# Designing a minibinder against a metallo-beta-lactamase domain

A histidine in a target loop sits at the edge of a patch of largely hydrophobic strands. That patch is our site, on a metallo-beta-lactamase domain-containing protein from Hyphomicrobiales. The structures and binding effects discussed here all come from a model, and experiments might find otherwise.

The target: MAFDVDIRIVDEGRPDLRSLVEVTEFFEGEVFSENGLTVSALRVDHPPVTDCFALRFDHPEGTVVFSSDTAYFPPLADFASGADILVHEAMLAAGVDRLVARTGNGARLKEHLLASHTFAEQAGAIAETAGVGRLVLHHLIPADDPEISQADWIAAVRKSWPGALTIASDGLVVEIADDSSG

The starting 65-residue minibinder: QLRPFSRIRVEFIDDDRGSFHLLSREGTVLAIRIRSDPDRGSRTEIVATTSERRAREALEEMRRQ

The histidine is target His138, which binder Phe12 touches while its strand pairs with the target's Gly171–Ile176 stretch. Every mutation is in the binder, and each variant is built on and compared with the current lead, initially the starting design.

## Arg7→Ser + Arg17→Met

Q: Arg7 forms a salt bridge with target Glu61, and Arg17 grazes target His139. What happens when they become serine and methionine?

A: Predicted affinity is essentially unchanged, and the lead stays. Ser7 rests on target Ala177, while Met17 finds no lasting partner. New contacts elsewhere may offset the lost bridge.

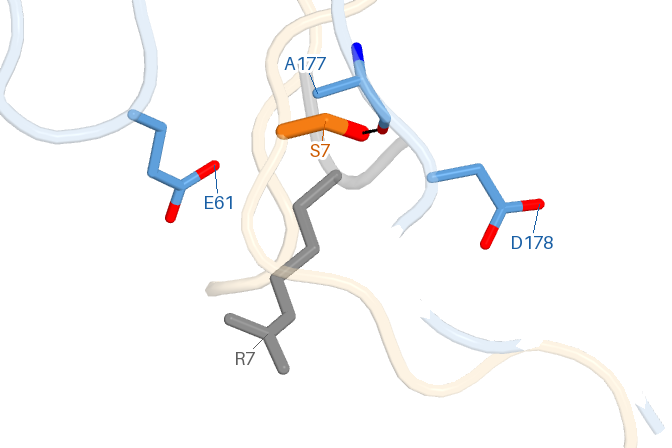
Arg7→Ser, with the old side chain gray, the new one orange, and target Glu61, Ala177 and Asp178 blue. Here and below, any dashes link polar atoms that lie close in one sampled model; only those that persist from model to model count as bonds in the text.

## Val10→Ile + Thr50→Leu

Q: Val10 pairs its backbone with target Val174 and touches Val64 and Phe66, while Thr50 meets target Ala2. What do isoleucine and leucine do here?

A: The variant comes out behind in the prediction. It has no reliable placement on the target, so contacts cannot tell us which mutation is responsible.

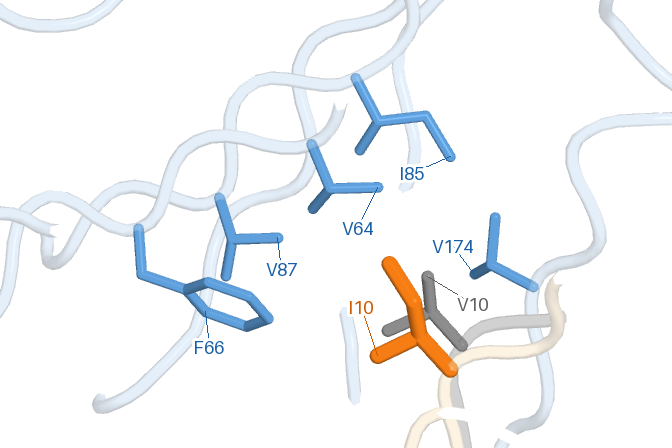
Val10→Ile near target Val64, Phe66 and Val174.

## Asp16→Ser

Q: Loop residue Asp16 has no persistent contact with the target. Does swapping it for serine matter?

A: The prediction is level, so the lead stands. Ser16 also stays clear of the target, which probably explains the indifference.

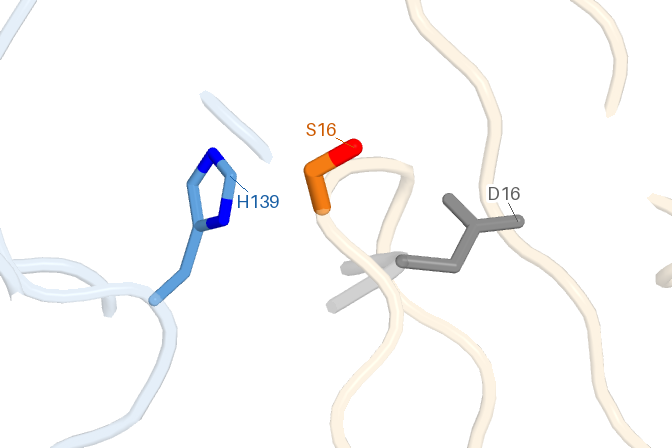
Asp16→Ser, shown with target His139.

## Ala48→Phe

Q: Ala48, in the binder's fourth strand, pairs with target Val5 and touches Phe32. How does phenylalanine fare?

A: It is predicted to weaken binding. The model cannot settle on a complex; the ring may disturb how this strand sits, but no contacts are available to show it.

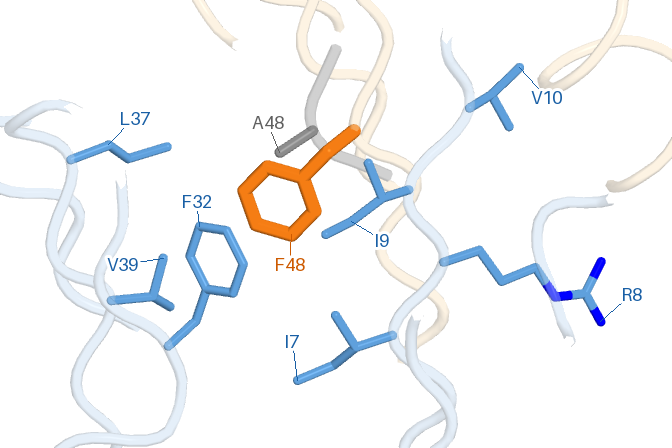
Ala48→Phe near target Ile7, Ile9, Phe32 and Leu37.

## Phe5→Leu + Asp15→Asn

Q: Phe5 brushes target Glu175, Ile176 and Asp178, and Asp15 brushes target His139 and Asp170. What follows from leucine and asparagine?

A: Predicted affinity holds steady, and the lead is retained. Leu5 has no regular partner, and Asn15 leans on target His138. Neither original side chain appears to contribute much.

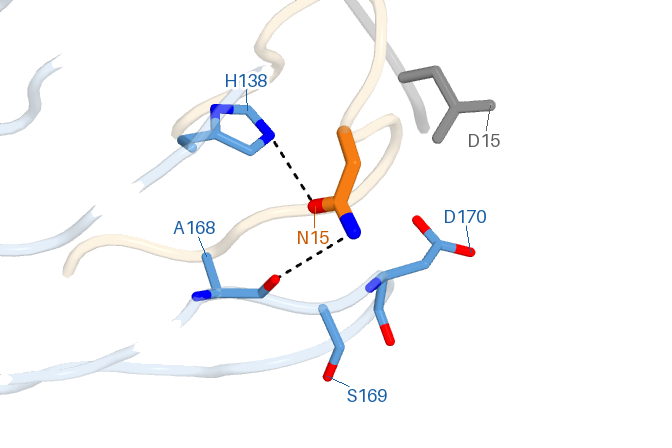
Asp15→Asn beside target His138 and Asp170.

## Arg9→Gln

Q: Arg9 lies across target Val173 and Glu175, forming a salt bridge with the latter. What if it becomes glutamine?

A: The prediction shows a tie, leaving the lead in place. Gln9 touches both residues and hydrogen-bonds to Glu175. The binder also shifts and adds hydrogen bonds elsewhere, which may compensate for the missing charge.

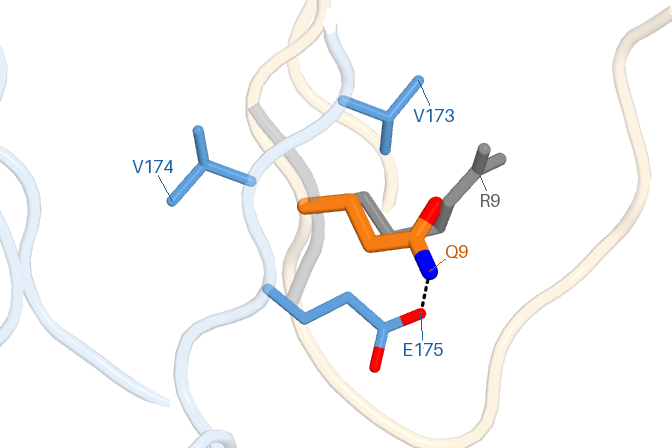
Arg9→Gln beside target Val173, Val174 and Glu175.

## Glu11→Lys + Ile34→Val

Q: Glu11 rests against target Val173, and Ile34 against target Ser68. What comes of reversing one charge and trimming the other side chain?

A: Predicted affinity decreases. With the binder's position uncertain, the cause remains unexplained, and either mutation could contribute.

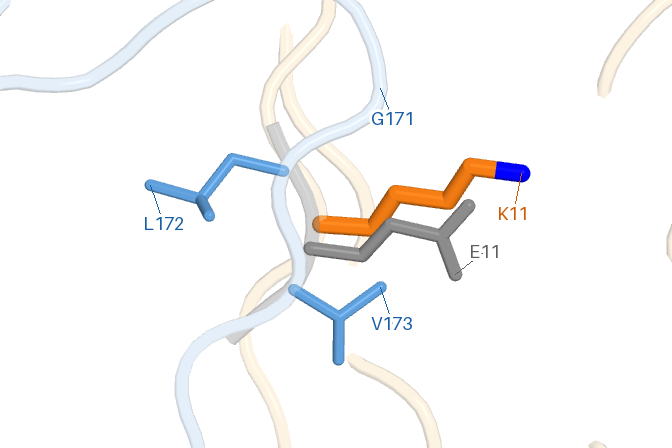
Glu11→Lys near target Gly171, Leu172 and Val173.

## His21→Tyr

Q: His21, in the second strand, makes no sustained contact with the target. What does tyrosine do in its place?

A: It is predicted to strengthen binding, and this variant becomes the current lead. Tyr21 reaches target Phe66, Val87 and His138, hydrogen-bonding to the histidine. A longer aromatic side chain with a polar tip plausibly suits a greasy patch with a polar rim.

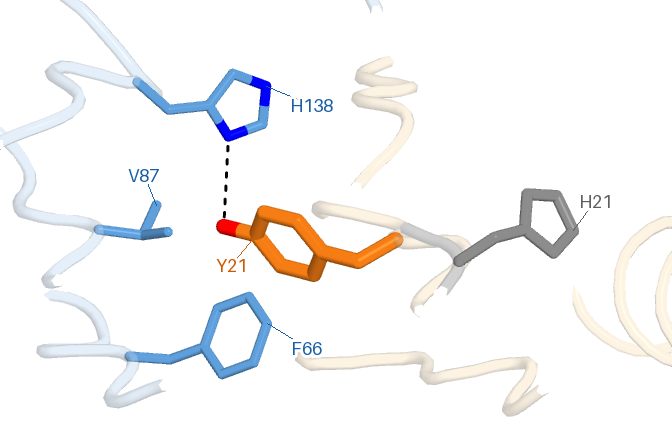
His21→Tyr beside target Phe66, Val87 and His138, with the old binder overlaid on the new pose.

## Val10→Ser + Ile13→Glu

Q: In the current lead, Val10 touches target Val64 and pairs with Val174, while Ile13 skims target His138 and Asp170. How do serine and glutamate compare?

A: Predicted affinity decreases sharply, and no dependable complex emerges. Serine offers less hydrophobic surface, and glutamate could repel target Asp170, but these are untested guesses.

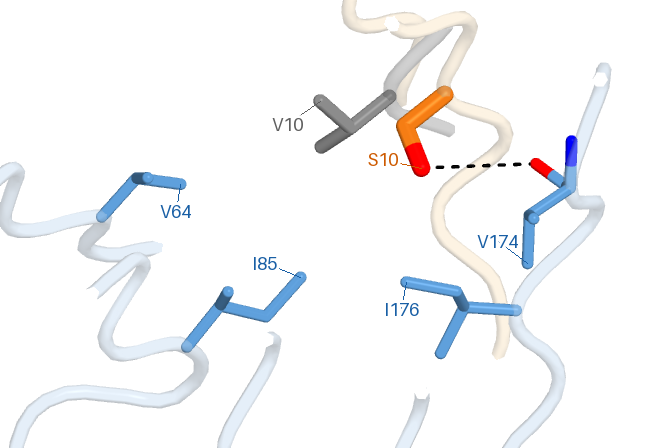
Val10→Ser near target Val64, Ile85, Val174 and Ile176.

## Arg9→Gly

Q: Arg9 still covers target Val173 and forms its salt bridge with Glu175. What happens with no side chain at all?

A: Glycine comes out behind in the prediction. It only grazes target Val174 and Glu175, and binder Ile32 loses touch with target Phe66. Unlike glutamine, glycine supplies neither packing nor a polar tip, and it may loosen the strand.

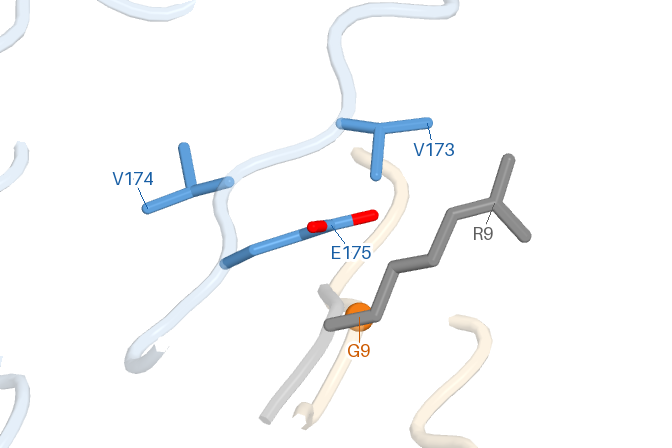
Arg9→Gly beside target Val173, Val174 and Glu175.

## Glu26→Arg + Ser42→Gly

Q: Glu26 sits near the like-charged target Glu61, and Ser42 hydrogen-bonds to the backbone of target Asp51. What do arginine and glycine bring?

A: Predicted affinity increases, and both mutations join the lead. Arg26 forms salt bridges with target Glu61 and Asp178, and Gly42 pairs with the backbone of target Asp11. Binder Arg25 also engages target Glu61 and Gly62. Turning repulsion into attraction is a plausible reason, though neither mutation is tested alone.

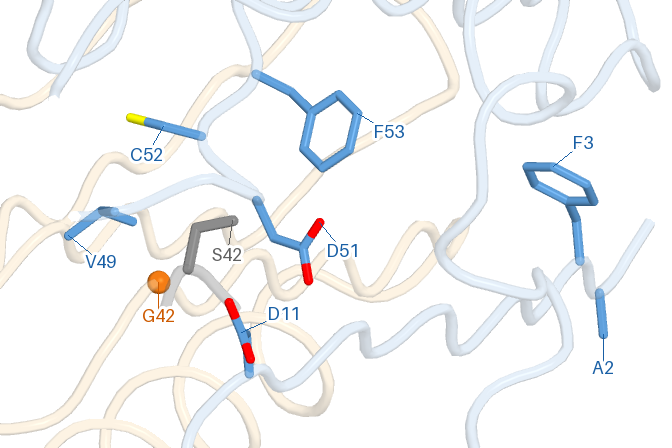
Ser42→Gly near target Asp11, Asp51 and Cys52.

## Ile13→Tyr

Q: Ile13 makes only glancing contact with target His138 and Asp170. How does a tyrosine perform?

A: It comes out ahead in the prediction and is carried forward. Tyr13 lies against target Asp170 and Gly171 and makes a backbone hydrogen bond to His138. A broad, uncharged ring may cover this loop better, despite a few contacts lost elsewhere.

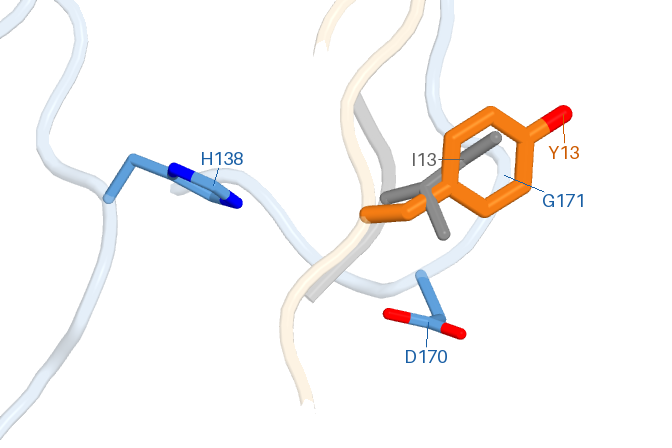
Ile13→Tyr beside target His138, Asp170 and Gly171.

## Arg9→Gln

Q: Arg9 retains its contacts with target Val173 and Glu175. What does glutamine do now that the rest of the binder has changed?

A: This time it is predicted to weaken binding. Gln9 touches both residues but makes no hydrogen bond to Glu175, and binder Arg7 lets go of target Ile176 and Asp178. Glutamine seems adequate only when other bonds make up for the salt bridge.

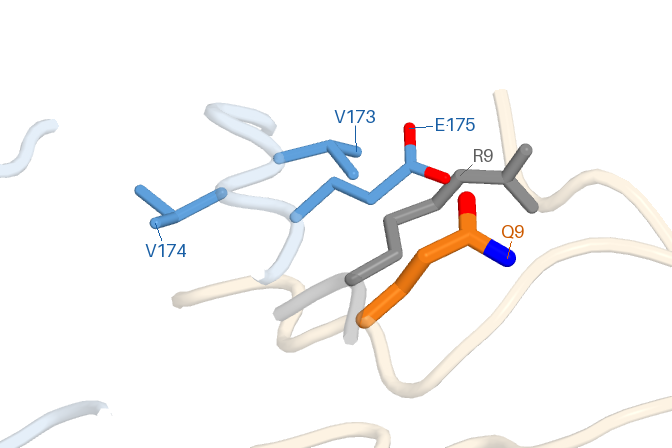
Arg9→Gln in the updated binder, beside target Val173, Val174 and Glu175.

## Phe5→Gly + Asp39→Arg

Q: Phe5 now just skims target Asp178, and Asp39 has no stable partner. What is the effect of glycine and arginine?

A: Predicted affinity increases, making this the current lead. Gly5 pairs with the backbone of target Asp178, and binder Arg7 picks up target Ala177. Arg39 remains unengaged, though its charge might favor this acidic target from a distance. The credit cannot be divided.

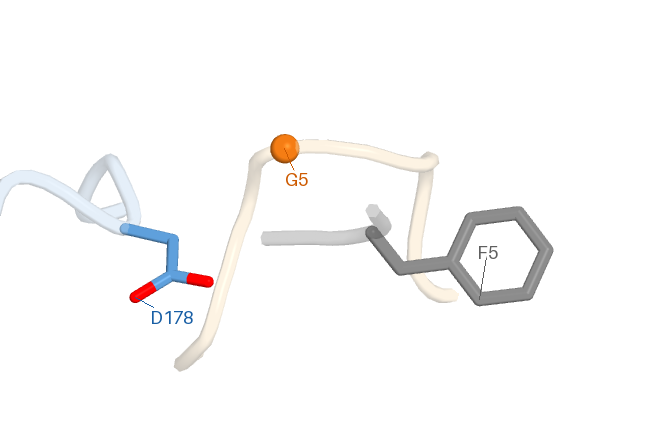
Phe5→Gly beside target Asp178.

## Gly5→Phe + Ala48→Phe

Q: Gly5 pairs with target Asp178, and Ala48, its strand having repositioned, now pairs with target Val10. What happens with phenylalanine at both?

A: The variant comes out far behind in the prediction. Phe5 keeps the backbone bond, and Phe48 nestles among target Ile7, Ile9, Phe32 and Leu37. Binder Arg7 and Arg25 lose hydrogen bonds to target Ala177 and Gly62, but the contacts hardly explain so large a drop. Phe48 is a suspect, given its earlier result alone.

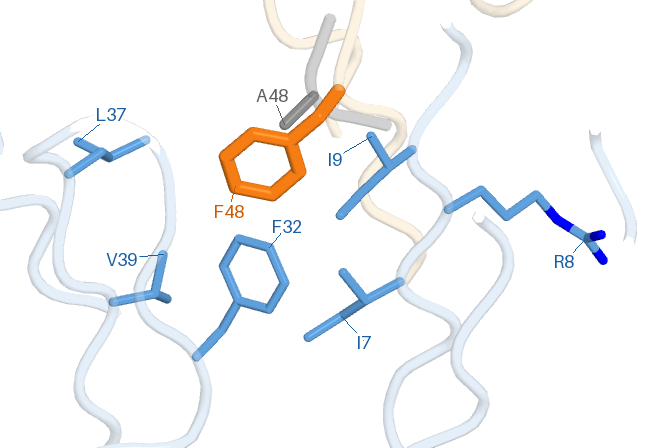
Ala48→Phe among target Ile7, Ile9, Phe32 and Leu37.

## The resulting design

The best design carries Phe5→Gly + Ile13→Tyr + His21→Tyr + Glu26→Arg + Asp39→Arg + Ser42→Gly. It comes out far ahead of the start in the prediction, with a confidently modelled interface.

Its sequence: QLRPGSRIRVEFYDDDRGSFYLLSRRGTVLAIRIRSDPRRGGRTEIVATTSERRAREALEEMRRQ

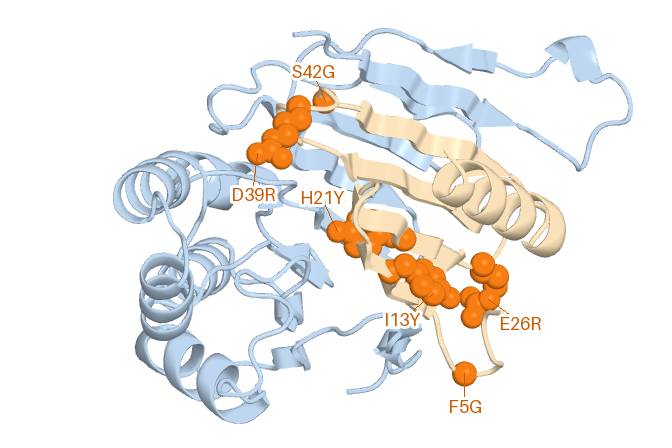
The whole final complex, with the target pale blue, the binder pale orange, and side chains that differ from the start as orange spheres.

## What this target wants

The predictions favor backbone pairing on both sides of a hydrophobic center. The binder's first strand follows target Gly171–Ile176, and its fourth follows target Asp6–Val10. Between them, binder Phe12, Leu23, Leu30, Ile32 and Ile46 cover nonpolar surface, including target Phe57, Val64, Phe66 and Val87.

Around target His138, they favor tyrosines at binder positions 13 and 21, each supported by a single mutation. At the acidic rim, they favor arginine at binder position 9, facing target Glu175, and probably at 26, facing target Glu61 and Asp178. Glycines at binder positions 5 and 42 fit, though neither is tested alone.

They disfavor phenylalanine at binder position 48 and glycine at 9, where even glutamine depends on context. Binder Val10 is best left alone, with the caveat that both of its replacements come with a second mutation.